# A minibinder on a tetratricopeptide repeat surface

The surface this binder covers is a run of helices in a tetratricopeptide repeat protein from Nostocaceae. The binder's two helices lie against a largely hydrophobic patch near the target's N-terminus, while its own N-terminal loop stretches across the later repeats.

Target: MYANTGKIEEAIALYHQSLEITESIGDIQSKAATLHQLALIYAKTGKIEEAIAHYEESLKIKERIGDTKGKASTLHQLAGIYANKGEIEKAIALFHQSLQITESIGDVQGQAATLHQLAYIYANTGKIEEAIALYQQSLEITESIGDVKTKAATLHQLAGIYANTGKIEEAIALYQQSLQITERIGDVKTQAA

Starting binder: MEFIDIDDDDFDIEDILRFLERLLKFLEKILEKNPDSEDAPKIRRFIRRGRRVIRELRKAIKQ

Backbone model:
Amino acid sequence: MYANTGKIEEAIALYHQSLEITESIGDIQSKAATLHQLALIYAKTGKIEEAIAHYEESLKIKERIGDTKGKASTLHQLAGIYANKGEIEKAIALFHQSLQITESIGDVQGQAATLHQLAYIYANTGKIEEAIALYQQSLEITESIGDVKTKAATLHQLAGIYANTGKIEEAIALYQQSLQITERIGDVKTQAA
Amino acid sequence: MEFIDIDDDDFDIEDILRFLERLLKFLEKILEKNPDSEDAPKIRRFIRRGRRVIRELRKAIKQ
């Protein structure tokens, strides 16, 4: 509800205050995490340049302190911002940097998420065969680890490619699989309430 | 072209609250271990404000 806007801004002010405190007590890792969270909020609220600045500062700290998993996460988010700005080559380079890290540390969930986003970029820049291959890689991982949410999203996008390339029956089958997963997630939430 | 992030399709107030709660818990422990540090007054102010904001946001969410 819009009535919460003032309290969200106060929470943001507290995040800014914590940057000063975490710096003073020498907890630079917490500072980097807070910067990442601020950047996420700025990106979602349309303050794109502020988001970039905070992600970049978070990334610089994570690099210095050797927070490799945190670096991959921040690279992934930053790549997404550049993709939405239309800086496609930069986005691809940053996603690949994130993917190299998640592969090296065995972060299979991070791999699946980054493969999905790279596939999305390739699909929207006319590299359809490459997009299909990357979506299929992401889908294999999501099936292996039980990531039903990412699986549903990947099936949906792959179905869209099939629909746009005239493979209508294949598209319908994938859309139906994605919908079944989404309904199951919705049914679990309803039953838990 | 729109970017889709699978893990980030909904940003909500609960995500803000959870991170703020983690910050509070962490700083409360720092204060317990170092109650007379140079940073203690800043940490106490943060905790007081943070507790109030968390209460008010949780109350608003229940509406």
């Amino acid at each position: 509800m819009y009535a919460n806007t003032g309290k969200i801004e106060e929470a943001i002010a507290l995040y800014h205050q914590s940057l000063e405190i975490t710096e003073s007590i020498g907890d630079i890792q917490s500072k980097a995490a807070t910067l990442h969270q601020l950047a996420l909020i700025y990106a979602k609220t349309g303050k794109i340049e502020e988001a970039i600045a905070h992600y970049e500062e978070s990334l610089k700290i994570k690099e210095r302190i050797g927070d490799t998993k945190g670096k991959a996460s921040t690279l992934h988010q930053l790549a997404g911002i550049y993709a939405n700005k239309g800086e496609i080559e930069k986005a691809i380079a940053l996603f690949h940097q994130s993917l190299q890290i998640t592969e090296s540390i065995g972060d299979v969930q991070g791999q699946a998420a980054t493969l999905h986003q790279l596939a999305y970029i390739y699909a929207n820049t006319g590299k359809i065969e490459e997009a299909i291959a990357l979506y299929q890689q992401s889908l294999e991982i999501t099936e292996s680890i039980g990531d039903v949410k990412t699986k549903a999203a990947t099936l949906h996008q792959l179905a869209g490619i099939y629909a746009n390339t005239g493979k209508i029956e294949e598209a319908i089958a994938l859309y139906q699989q994605s919908l079944q997963i989404t309904e199951r997630i919705g049914d679990v939430k309803t039953q838990a309430a | 072209m729109e970017f889709i992030d699978i893990d980030d399709d909904d940003f909500d107030i609960e995500d803000i609250l959870r991170f703020l709660e983690r910050l509070l818990k962490f700083l409360e422990k720092i204060l317990e271990k170092n109650p007379d540090s140079e940073d203690a007054p800043k940490i106490r102010r943060f905790i007081r404000r943070g507790r109030r904001v968390i209460r008010e946001l949780r109350k608003a969410i229940k509406q």

All structures here are computed, and each mutation's effect is inferred from the predicted interface rather than measured. Each mutant is compared with the parent sequence, the best design so far. Mutated residues belong to the binder, and their contact partners to the target.

## The loop and the first helix

Asp8 forms a salt bridge with Lys44, and Phe26 rests against Ile25 and Asp27. Does D8R with F26Y leave predicted affinity unchanged?

No, predicted affinity increases, and this mutant becomes the parent sequence. Arg8 meets Ala113 and His116 and hydrogen-bonds to Thr150, while Tyr26 adds a hydrogen bond to Asp27. Either mutation could be responsible.

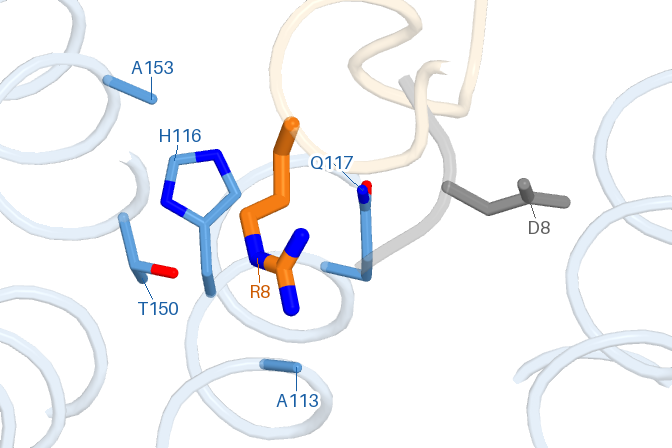
D8R near target His116 and Thr150, with the old binder overlaid on the new pose (old side chain gray, new orange, target blue). Only one of the repeated predictions is pictured each time, with dashes for its possible hydrogen bonds; the text goes by what most predictions agree on, which may be fewer bonds.

Phe3 touches Ala83, Ile88, Asn124 and Thr125, and Arg8 bonds to Thr150. Would F3W with R8Y be preferred for engaging the target?

No, neither design is predicted to bind better, so the parent stays. Trp3 adds Ile121 and Tyr8 keeps the Thr150 bond, suggesting that extra aromatic bulk brings little.

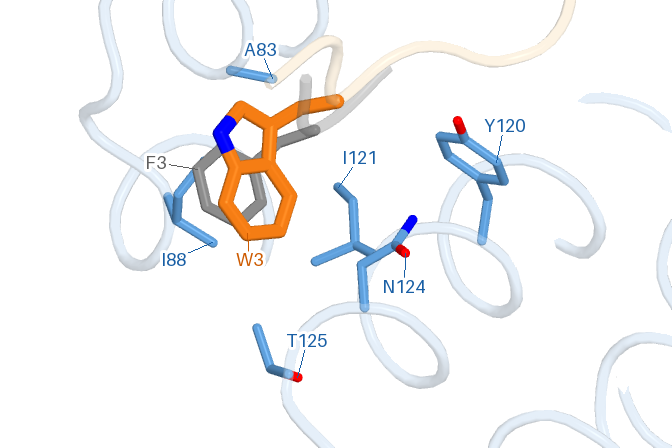
F3W beside target Ala83, Ile88 and Ile121.

Arg8 lies against His116, and Ile16 against Ile8 and Ile41. Is it true that R8H with I16E would leave binding unaffected?

No, predicted binding drops sharply. His8 touches only Ala153, while Glu16 hydrogen-bonds to Tyr15 and Gln37 but loses Ile8. Placing a charge among hydrophobic side chains probably costs more than those bonds repay.

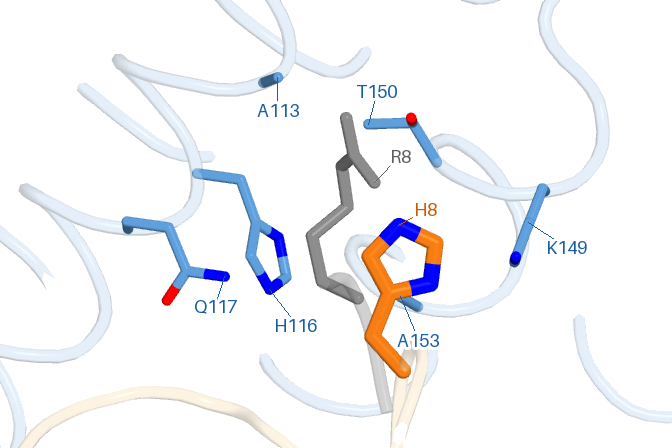
R8H near target His116, Thr150 and Ala153.

## The paired helices

Phe19 nestles among Tyr15, Ala33, Thr34 and Gln37, while Arg49 touches Leu14 and bonds to Gln17. Is F19I with R49S expected to enhance or reduce affinity?

It is expected to reduce it. The pose shifts, Ile19 loses Ala33 and Thr34, and Ser49 only grazes Leu14. Both smaller residues may leave surface uncovered.

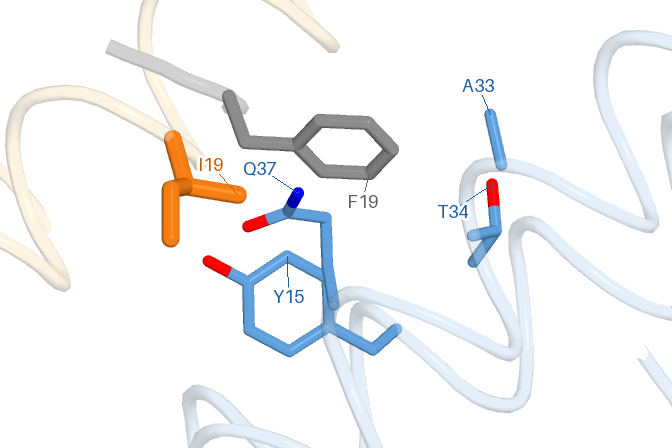
F19I beside target Tyr15, Ala33, Thr34 and Gln37.

Phe19 occupies that same site, and Arg52 forms a salt bridge with Glu10. Does the F19E, R52K mutant bind less or more avidly than the parent sequence?

Far less avidly, by prediction. Glu19 retains only Gln37, and Lys52 finds no lasting partner. Lost ring packing and the lost salt bridge may both contribute.

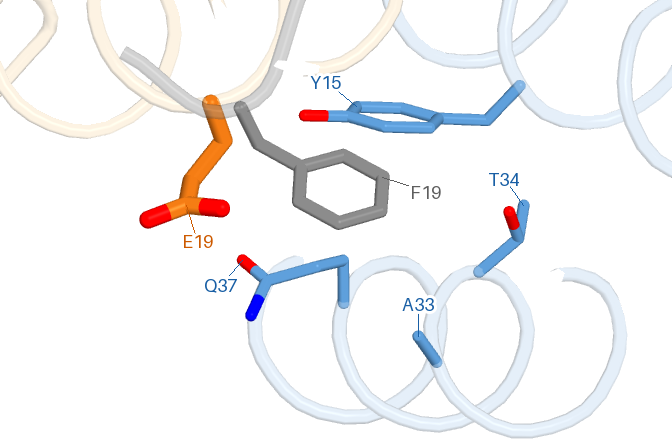
F19E near target Tyr15 and Gln37.

Lys33 has no stable target contact, and Gly50 only brushes Leu14. Does K33E with G50A leave affinity as it is?

No, computed affinity rises, and both mutations join the parent sequence. Glu33 also lacks a partner, while Ala50 settles against Leu14. Its methyl group may fill a gap, and alanine favors helices more than glycine does, though neither mutation is tested alone.

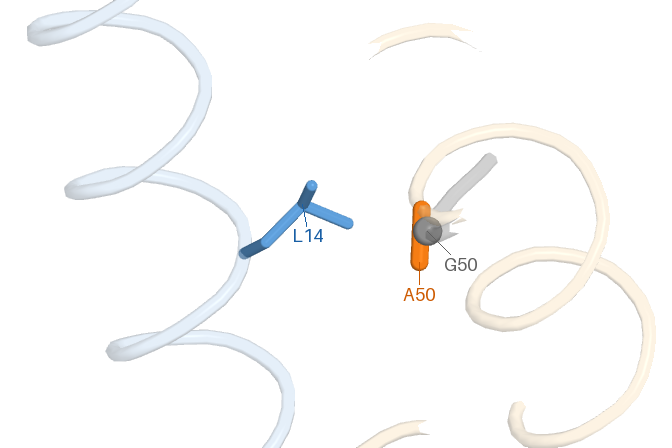
G50A beside target Leu14.

## Loop contacts and helical packing

Asp5 hydrogen-bonds to His116, Gln117 and Gln157, and Arg8 to Thr150. Would D5N with R8L be preferred over the parent sequence?

No, their modelled binding is similar. Asn5 only skims Tyr120 and Leu8 has no lasting contact, so these loop hydrogen bonds appear dispensable.

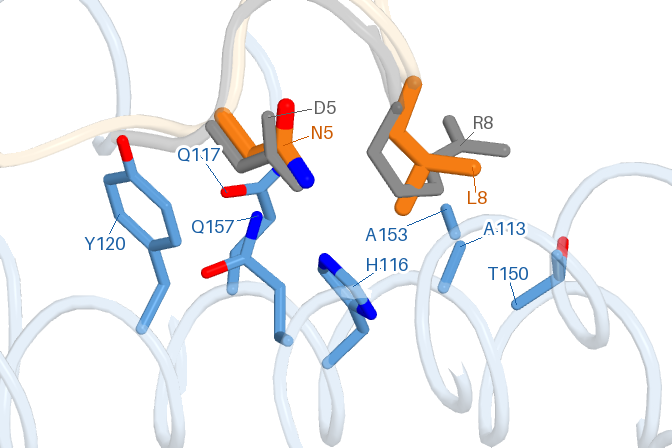
R8L and D5N near target His116, Tyr120 and Thr150.

Phe19 sits against Tyr15 and its neighbors, and Leu57 against Lys7. Is it true that F19R with L57Y would leave binding unaffected?

No, predicted binding falls steeply. The binder adopts a different pose, with Arg19 on His156 and Tyr175, and Tyr57 on Leu179 and Glu183. The original site may accommodate a charge at position 19 poorly.

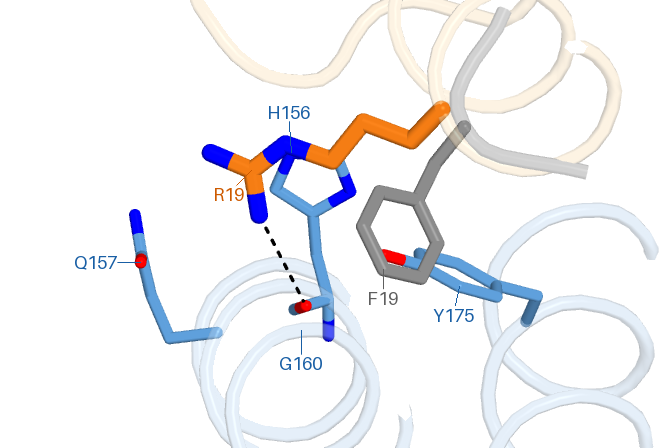
F19R near target His156 and Tyr175, with the old binder overlaid on the new pose.

Phe3 covers the Ile88 patch, and Arg49 bonds to Gln17. Is F3H with R49I expected to enhance or reduce affinity?

It is expected to do neither. The pose shifts, His3 has no settled partner, and Ile49 meets Leu14. New packing by binder Ile6 may compensate.

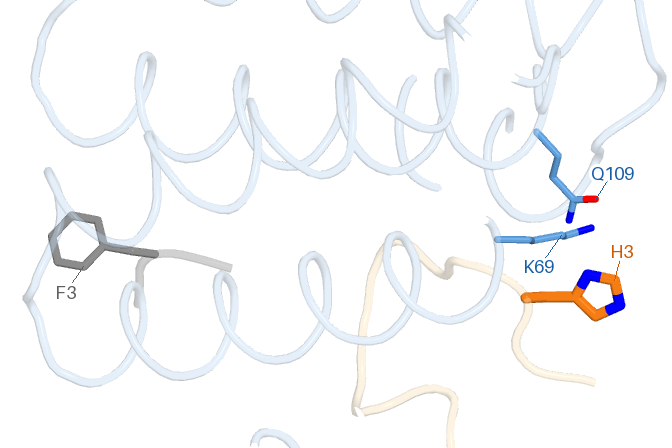
F3H with target Lys69 and Gln109, the old binder overlaid on the new pose.

Arg8 bonds to Thr150, and Arg49 to Gln17. Does the R8H, R49T mutant bind less or more avidly?

About equally, by prediction. His8 keeps the Thr150 bond, and Thr49 touches Leu14. This tolerance of His8 points to I16E as the likelier cause of the earlier drop.

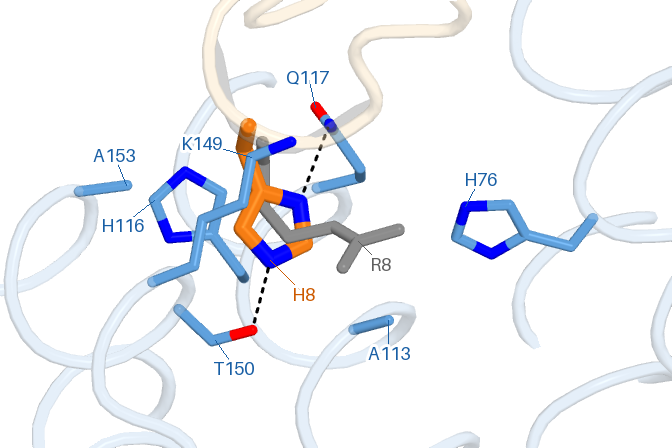
R8H beside target Ala113, His116 and Thr150.

Phe19 spans Tyr15, Ala33, Thr34 and Gln37, while Leu23 touches Tyr15 and Ser18. Does F19M with L23I leave affinity intact?

No, predicted affinity drops. Met19 loses Thr34, whereas Ile23 keeps both partners. Hydrophobicity alone seems insufficient: methionine lacks the flat ring, and isoleucine branches differently from leucine.

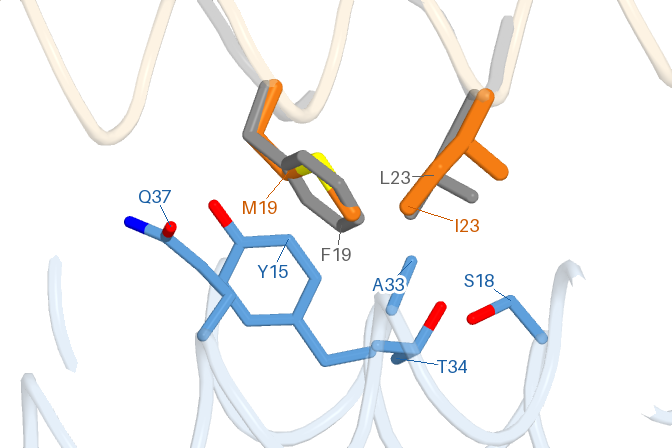
F19M and L23I near target Tyr15, Ser18 and Thr34.

## The loop tip and the helix ends

Phe3 rests on the Ile88 patch, and Glu56 touches Lys7 close to the like-charged Glu10. Would F3T with E56Q be preferred for engaging the target?

No, neither design is predicted to bind better. In a shifted pose, Thr3 grazes Ala33 and Lys62, and Gln56 retains Lys7. Relieved repulsion might offset lost packing, or both may matter little.

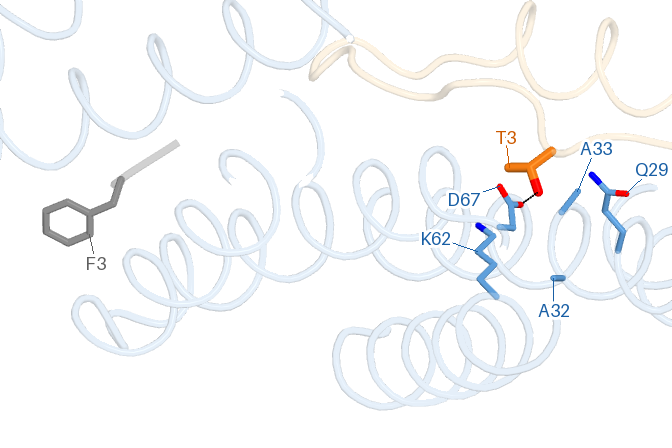
F3T near target Ala33 and Lys62, with the old binder overlaid on the new pose.

Ile4 contacts Gly80, Asn84 and Gln117, while Tyr26 touches Ile25 and bonds to Asp27. Is it true that I4P with Y26V would leave binding unaffected?

Yes, modelled binding is essentially unaffected. Pro4 meets Tyr120, and Val26 only brushes Asp27 and Ser30, suggesting that the tyrosine's hydrogen bond is optional.

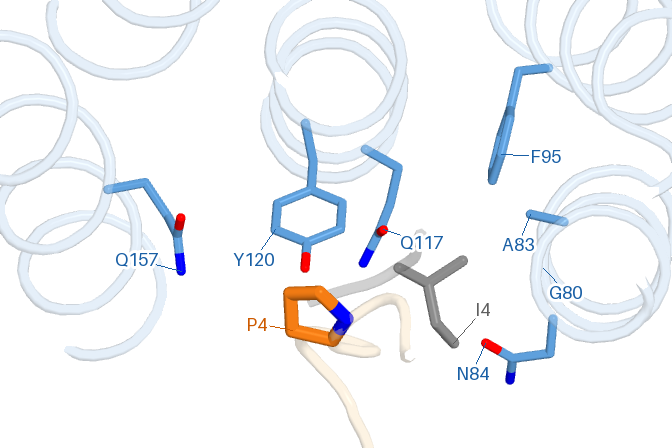
I4P near target Asn84, Gln117 and Tyr120.

Arg8 lies among Ala113, His116, Thr150 and Ala153, and Leu27 touches Ile21. Is R8Y with L27Y expected to enhance or reduce affinity?

Neither change in affinity is expected. Tyr8 keeps all four partners, and Tyr27 retains Ile21 while hydrogen-bonding to Ser18. The rings apparently substitute for the original packing.

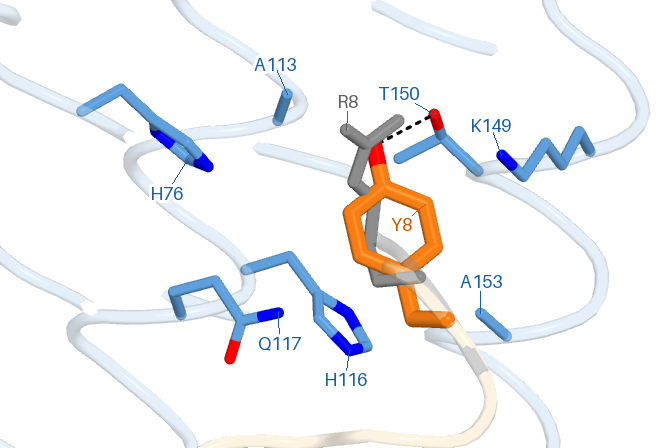
R8Y beside target Ala113, His116, Thr150 and Ala153.

Leu27 leans on Ile21, and Ala50 on Leu14. Does the L27R, A50L mutant bind less or more avidly?

Much less avidly, in the prediction. Arg27 trades Ile21 for hydrogen bonds to Ser18 and Ser30 and a salt bridge with Asp27, while Leu50 scarcely contacts Leu14. Polar bonds may poorly replace hydrophobic packing, or leucine may be too bulky at position 50.

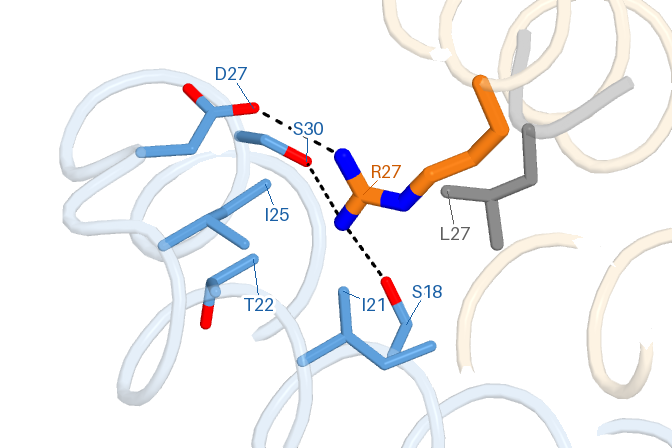
L27R near target Ser18, Ile21, Asp27 and Ser30.

Phe3 covers the Ile88 patch, while Asp10 pairs with Lys44 and makes a backbone hydrogen bond to Lys149. Does F3M with D10W leave affinity intact?

Yes, predicted affinity holds. Met3 keeps most of the packing, while Trp10 hardly touches either lysine, so this salt bridge seems to contribute little.

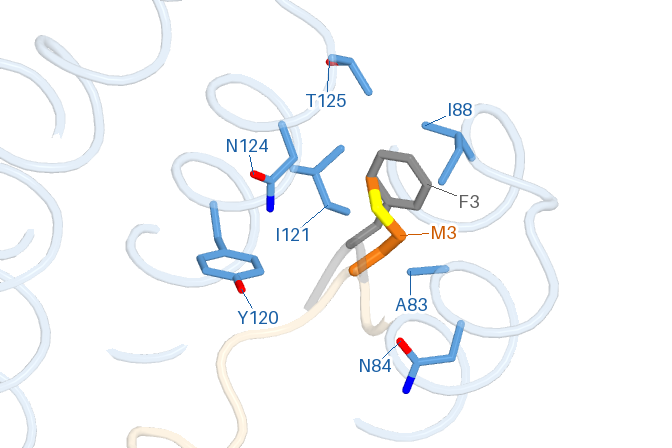
F3M beside target Ala83, Ile88 and Asn124.

Phe3 and Ile4 together cover the surface around target Asn84. Would F3Y with I4T be preferred over the parent sequence?

No, computed binding is about equal. Tyr3 keeps Ala83 and Ile88, Thr4 keeps Gly80, and both hydrogen-bond to Asn84, consistent with an adaptable loop.

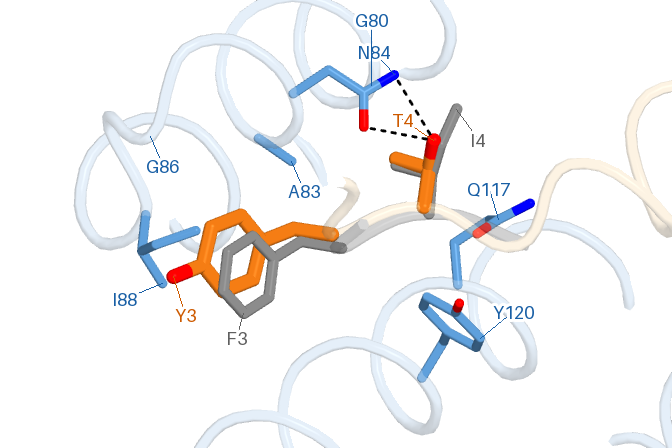
F3Y and I4T near target Gly80, Asn84 and Ile88.

## The whole interface

The best design overall carries D8R, F26Y, K33E and G50A: MEFIDIDRDDFDIEDILRFLERLLKYLEKILEENPDSEDAPKIRRFIRRARRVIRELRKAIKQ

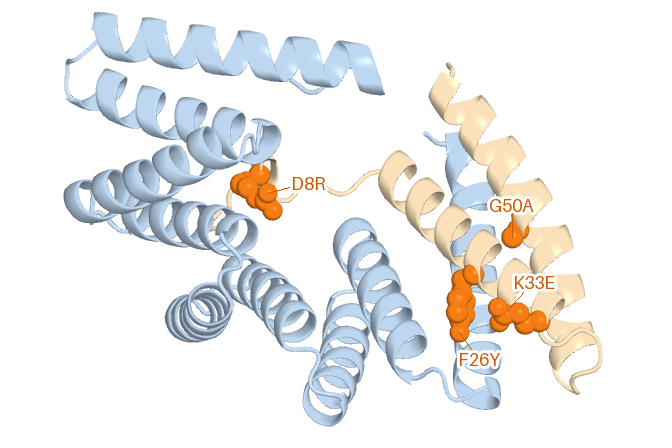
The final complex, with the target pale blue, the binder pale orange and the mutated side chains as orange spheres.

The predictions favor a close-fitting hydrophobic face on the binder's helices. They point to phenylalanine at 19 against target Tyr15, Ala33, Thr34 and Gln37, a nonpolar side chain at 16, leucine at 23, leucine or tyrosine at 27 against target Ile21, and a small alanine at 50 against target Leu14. Binder Leu20, Phe46 and Val53 also surround that leucine, but are untested. Because mutations come in pairs, each assignment remains an inference.

Loop positions 3, 4, 5, 8 and 10, and helix positions 26, 49 and 56, tolerate substitution with little predicted cost. The changes to avoid are charges at 16, 19 or 27, loss of the ring at 19, and bulk at 50, even when new polar bonds appear.